Interviewer: The target is ATPase P from Bacillota, with the sequence: MDKVLVYDIPGRGTLEIRHLVLDLNGTIAFQGKIRESTRRLINELSRRVKVYVLTADTRGKAHHLCSSLEAEVCLIEKGREKEGKAEFIREKGSGETIALGNGDNDQLMLEASLLGIVVLGEEGCSVPSLLKADMVVKDVDTALGILLDPDTLKATLRG

The starting binder is: GDEDEELEERKEIFEEAYREIQEALEREDEDDDIVSLEFPSKKNGKKGSLLIFVFPRKDLKEFAEMMKDLMEEMEEYFEERRRRRRRR

Folding the sequences together gives this model.
Amino acid sequence: MDKVLVYDIPGRGTLEIRHLVLDLNGTIAFQGKIRESTRRLINELSRRVKVYVLTADTRGKAHHLCSSLEAEVCLIEKGREKEGKAEFIREKGSGETIALGNGDNDQLMLEASLLGIVVLGEEGCSVPSLLKADMVVKDVDTALGILLDPDTLKATLRG
Amino acid sequence: GDEDEELEERKEIFEEAYREIQEALEREDEDDDIVSLEFPSKKNGKKGSLLIFVFPRKDLKEFAEMMKDLMEEMEEYFEERRRRRRRR
């Protein structure tokens, strides 16, 4: 079955999201840990949309941290994270992709995505990413919860 | 250029959002679990986009404090861009 999230937004049309792209460190993982609530939300979303976790970490470290996530872990070339993340978005299809990030290396993928979400967490985010995002959230679980609930997303996106 | 104008418009939106967040902090209405603010914006030169802020009401004070810090960082970011433009 093809996985797609469909959001009907009055005045903005129908959004068909086929890819959810998550930055790892600073976005879904903090201090080397992913909260259980975050894991549950990601795994629930994975039943409705293809989920990817982007990281420049080693494959072993990424596998360990993401071991219970129903998501494809994708390695980004170290030293080229900013451009590599944006290239990933374009290759998947910018118009079908939601991305979550927080740091300087996320700014281009947020800009390239249909909906770029910047997550502040406890320590905030980079200014360039803040300026290029479409949505600013305090907490990653808030962002993921909104995406799971079409009525909440619809109300949030209505101008 | 056009990029600079878009960035300045977004900065103004953040300034307005910060004021609205502070007003929300002063309110005692606790009916909604999530507070959202929505502003018309441009993205990559296209009109009709939105810039959206979403935060749990229980985190309102922490969110406001974080936004204050980000606004200070944003001011420094734009001052540096202005200095670079004058040197060119």

Designer: All structures and effects on binding here are computed estimates, and none has been tested by experiment.

Interviewer: The first trial is Leu50Arg, in the binder's second strand. What happens?

Designer: The modelled interface improves, and Arg50 enters the working design. Leucine lightly touches target Arg12, Asp134 and Leu157 through Gly159, while arginine brushes target Pro10, Arg12 and Asp134. Elsewhere, binder Val54 gains packing with target Val137, and target Lys138 gains contact with binder Phe55 and a salt bridge to binder Asp59, although binder Phe14 leaves target Leu131. The benefit may therefore be indirect.

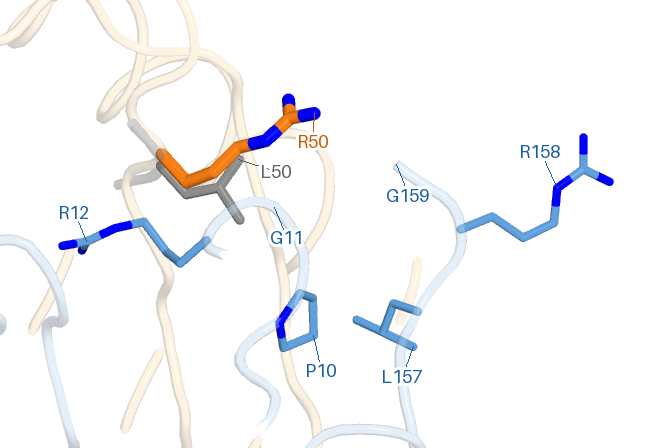
Leu50Arg, with the old side chain gray, the new one orange and target residues, including Pro10, Arg12 and Leu157, blue. Each close-up shows one of several predicted models, with close polar atoms joined by dashes; the text goes by what most predictions agree on, which may be fewer bonds.

Interviewer: What about Arg10Asn, Val35Ile and Met66Leu together?

Designer: Predicted binding is weaker, so they are dropped. In the binder's first helix, Asn10 keeps arginine's hydrogen bond to the backbone of target Leu131, but loses the packing there and the bond to target Ala133. Binder position 35 has no lasting contact either way, and Leu66, like methionine, rests against target Leu120 and Lys138. The binder's second strand also loses contacts, including its backbone bond to Lys138. Arg10Asn is a plausible cause, but it isn't isolated.

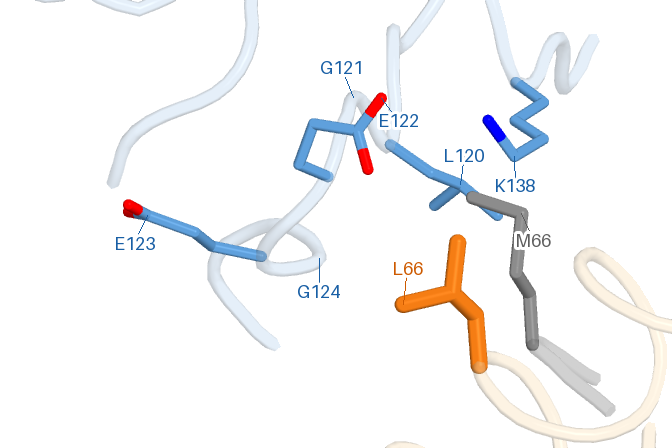
Met66Leu, with target Leu120 through Gly124 and Lys138.

Interviewer: And Ile52Thr, in the second strand?

Designer: Predicted binding is about the same, and the working design keeps isoleucine. Both residues touch target Met135 and form backbone hydrogen bonds with target Asp134 and Val136. Threonine is also beta-branched and suits strands, which may explain the tolerance.

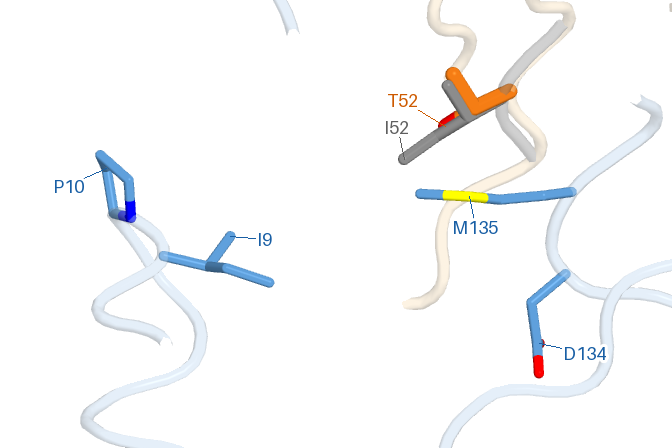
Ile52Thr beside target Ile9, Pro10, Asp134 and Met135.

Interviewer: How do Glu38Asp, Val54His and Glu62Arg fare?

Designer: The modelled interface deteriorates sharply, and none is kept. Binder Val54 nestles among target Met135, Val137, Ile146 and Leu153. The larger, more polar histidine retains only Ile146 of these and loses the backbone bond to target Lys138. In the binder's second helix, reversing the charge at 62 removes a salt bridge to that lysine, which also loses binder Asp59, Phe63 and Met66. Binder Asp38 gains only a glancing contact with target Leu157. Poorer hydrophobic packing and the disruption around Lys138 probably both matter.

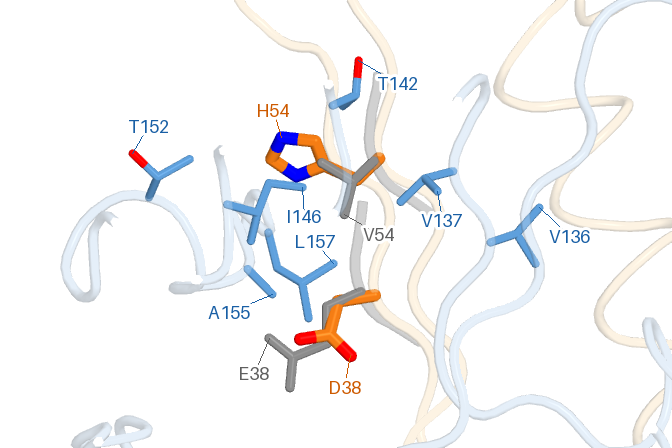
Val54His and Glu38Asp, with target residues including Val136, Val137, Ile146 and Leu157.

Interviewer: What comes of Glu20Leu, Ile34Asn and Glu38Tyr?

Designer: They are expected to hurt and are set aside. In the binder's first strand, Tyr38 bonds to the backbone of target Thr156 and lies against target Gly159, where glutamate has no stable contact. But binder Leu20 loses a faint contact with the target's C-terminus, and Asn34 puts a polar group near target Thr142 and Ile146. Binder Phe14, Lys43 and Phe78 lose packing too. A new hydrogen bond can come with a poorer prediction overall.

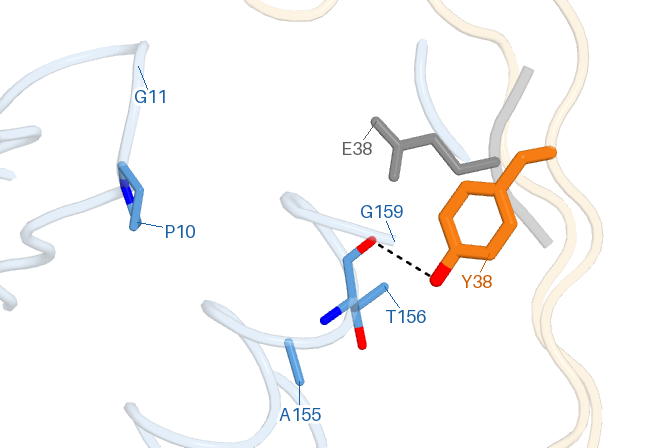
Glu38Tyr, with target residues including Pro10, Thr156 and Gly159.

Interviewer: What does Phe78Leu do in the second helix?

Designer: It is computed to be neutral and isn't adopted. Leucine gives up the ring's contact with target Leu131, and binder Met74 and Phe14 lose packing on target Leu131 and Val136, respectively. These particular contacts seem dispensable.

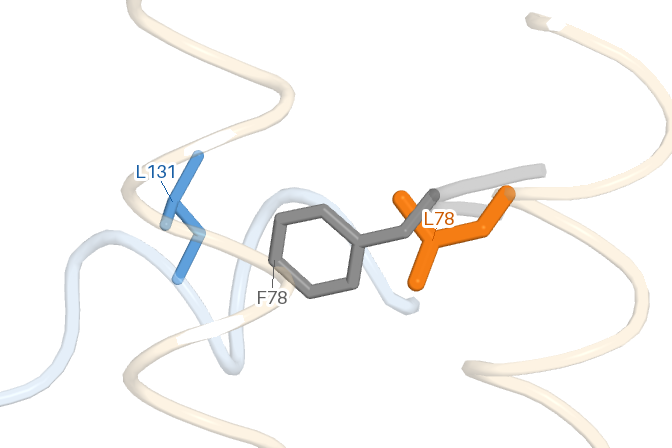
Phe78Leu beside target Leu131.

Interviewer: And Leu70Met, in the same helix?

Designer: The prediction hardly moves, so leucine stays. Either hydrophobic side chain covers target Leu120 and Leu130. Binder Arg50 comes close to the like-charged target Arg12, without an evident net cost.

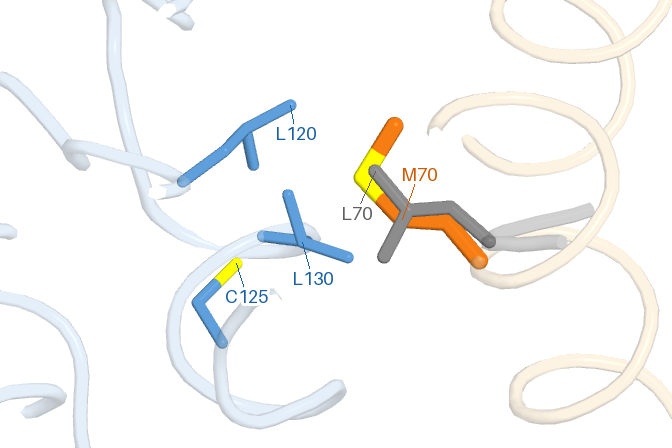
Leu70Met, with target Leu120, Cys125 and Leu130.

Interviewer: The next trial combines Asn44Tyr, Val54Met and Met74Phe. What is the result?

Designer: The calculation strongly disfavors it, and the working design stands. In a binder loop, Tyr44 loses asparagine's slight contact with target Glu111. Binder Phe74 meets target Val127, Leu130 and Leu131, just as methionine does. Binder Met54 preserves the backbone bonds but trades target Val137 and Leu153 for Thr156. A longer side chain may fit poorly there, though the contacts don't explain so large a drop.

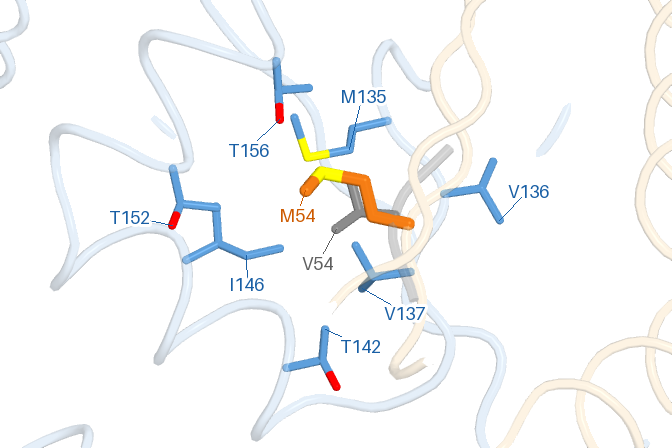
Val54Met, with target residues including Met135, Val137, Ile146 and Thr156.

Interviewer: What about Lys47Pro, in a binder loop?

Designer: Predicted binding is essentially unchanged, and lysine remains. Neither residue engages the target, and the loop appears to accommodate proline, although binder Phe78 slips off target Leu131.

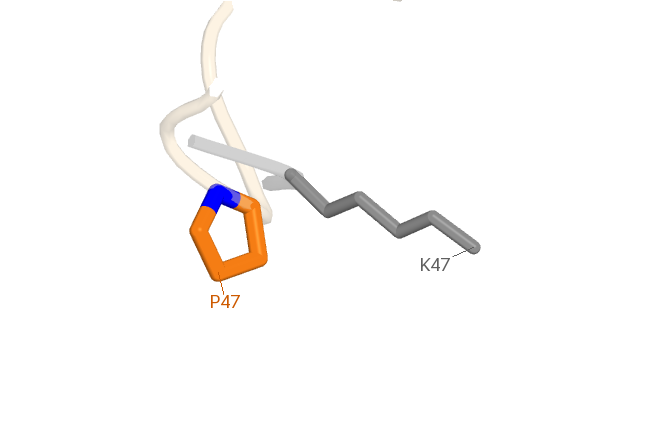
Lys47Pro, with no target residue close enough to draw.

Interviewer: And Glu38Ser, Ile52Thr and Leu60Ala together?

Designer: Predicted binding is stronger, and all three join the working design. Unlike glutamate, binder Ser38 grazes target Thr156, Leu157 and Gly159. Binder Thr52 keeps its backbone bonds while its packing shifts from target Met135 to Thr156. Position 60, in the binder's second helix, has no persistent contact before or after. Some contacts disappear, including binder Asp59's salt bridge to target Lys138. Since Ile52Thr alone is neutral, the gain presumably needs another of these mutations or the combination. Small polar side chains may suit the target's C-terminal end.

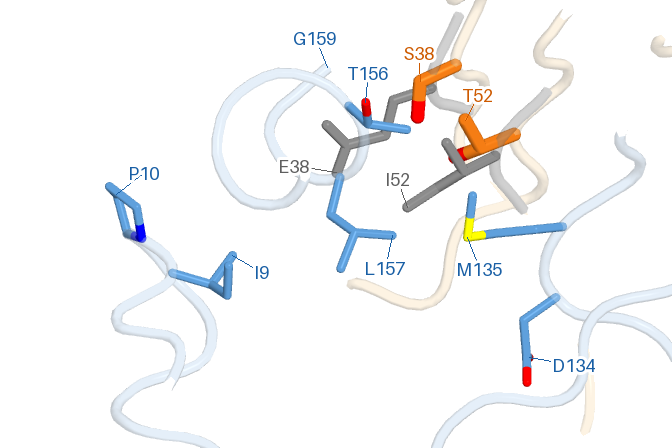
Ile52Thr and Glu38Ser, with target residues including Asp134, Met135, Thr156 and Leu157.

Interviewer: What follows from Glu23Arg, in the first helix?

Designer: The calculation shows no real preference, so glutamate stays. Neither side chain holds a target contact, which probably explains why this charge reversal is tolerated.

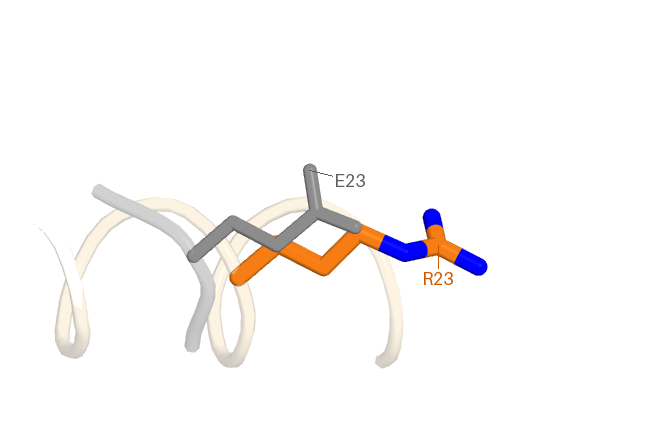
Glu23Arg, with no target residue near enough to show.

Interviewer: How about Arg10Ile, Val54Trp and Glu73Val?

Designer: The set is computed to be unfavorable and is discarded. Binder Ile10 still leans on target Leu131, but its side chain cannot donate arginine's hydrogen bond. Binder Trp54 keeps the backbone pairing and adds target Met135 and Ile146 to its Val137 contact. Binder Val73, like glutamate, only skims target Val127. Binder Asp59 regains its salt bridge, while Ser36 and Tyr77 lose packing on target Thr156 and Leu131, respectively. The missing hydrogen bond or tryptophan's bulk could be responsible.

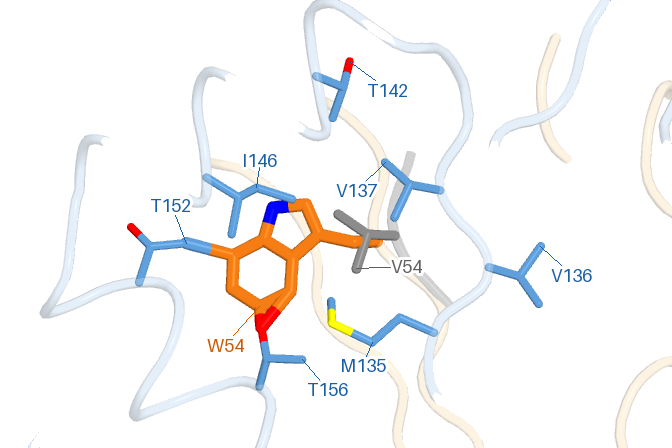
Val54Trp, with target residues including Met135, Val137 and Ile146.

Interviewer: What happens with Ile34Val, in the first strand?

Designer: The modelled interface is about as good as before, and isoleucine is retained. Both reach target Thr142, so the extra carbon seems to add little.

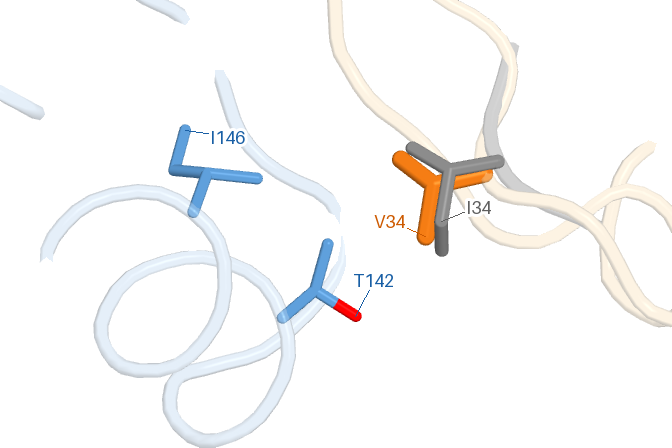
Ile34Val beside target Thr142 and Ile146.

Interviewer: And Phe63Trp, in the second helix?

Designer: This mutation is expected to hurt, so phenylalanine stays. Both rings contact target Leu120 and Lys138, and tryptophan also reaches target Val136 and Val137. However, binder Val54 shifts its packing from target Val137 to Met135 and loses its backbone bond to Lys138. The bigger ring may be wedging that end of the paired strands apart.

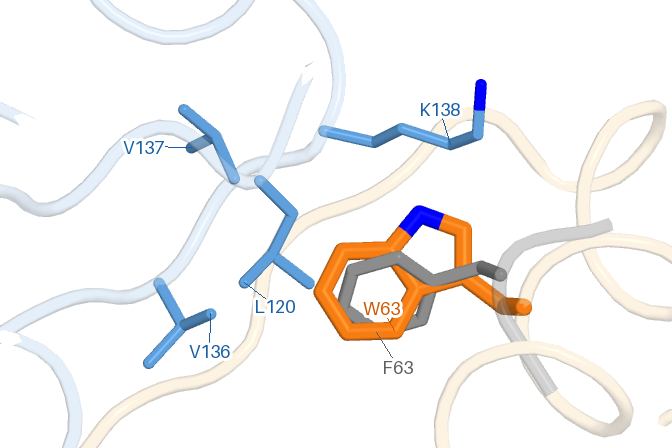
Phe63Trp, with target Leu120, Val136, Val137 and Lys138.

Interviewer: What does Met66Leu do by itself?

Designer: It leaves predicted binding about level and isn't carried forward. Leucine covers target Leu120 and Lys138 as methionine does. That points toward Arg10Asn or Val35Ile as the trouble in the second trial, although the working design has changed since.

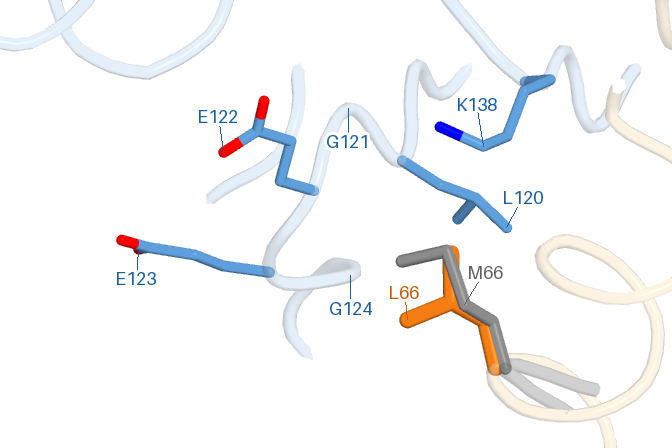
Met66Leu, with target residues including Leu120, Glu122 and Lys138.

Interviewer: And Val54Ala?

Designer: There is no appreciable computed change, and valine stays. Alanine preserves the backbone bonds to target Val136 and Lys138 and the packing on target Val137. Trials with histidine, methionine or tryptophan here are all disfavored, which suggests limited room, but each includes other mutations.

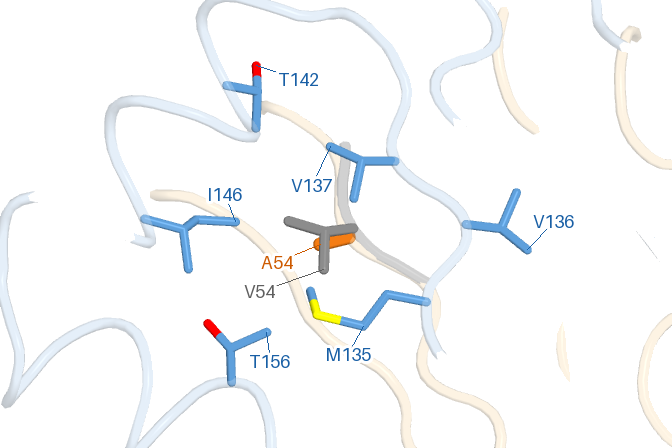
Val54Ala, with target residues including Met135, Val136, Val137 and Ile146.

Interviewer: Which design comes out best overall?

Designer: The one carrying Glu38Ser, Leu50Arg, Ile52Thr and Leu60Ala. Its predicted binding is stronger than the starting binder's, and its interface is modelled with confidence. Its sequence is: GDEDEELEERKEIFEEAYREIQEALEREDEDDDIVSLSFPSKKNGKKGSRLTFVFPRKDAKEFAEMMKDLMEEMEEYFEERRRRRRRR

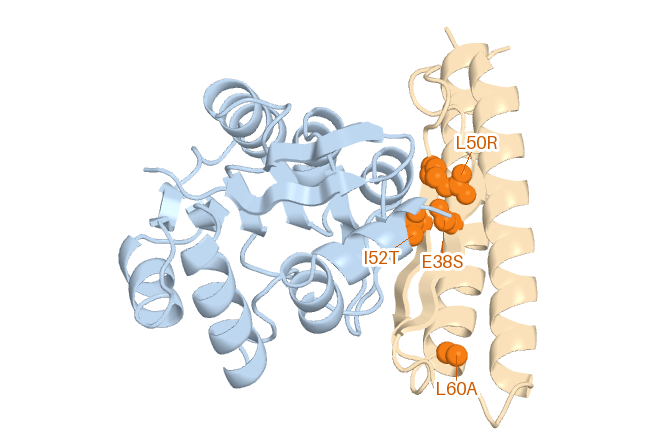
The whole final complex, with the target pale blue, the binder pale orange and side chains that differ from the start as orange spheres.

Interviewer: So what does this target want from a binder?

Designer: The predictions favor a strand whose backbone, at binder positions 52 and 54, pairs with target Asp134, Val136 and Lys138. Isoleucine or threonine serves at 52, and compact valine or alanine at 54. Arginine is favored over leucine at 50, and Ser38, Thr52 and Ala60 are favored as a group.

Alongside, they favor a hydrophobic helix face, with binder Phe63, methionine or leucine at 66 and 70, Met74 and Tyr77 covering the surface around target Leu120, Val127, Leu130 and Leu131. Polar contacts complete the model: binder Arg10 bonds to the backbone of target Leu131, while binder Lys43 and Glu62 form salt bridges with target Asp134 and Lys138, respectively.

The clearest thing to avoid is tryptophan at 63. On the less certain evidence of combined mutations, the predictions also discourage enlarging 54, replacing Arg10 or putting a positive charge at 62. Extra side-chain contacts are not expected to help if they cost the strand pairing.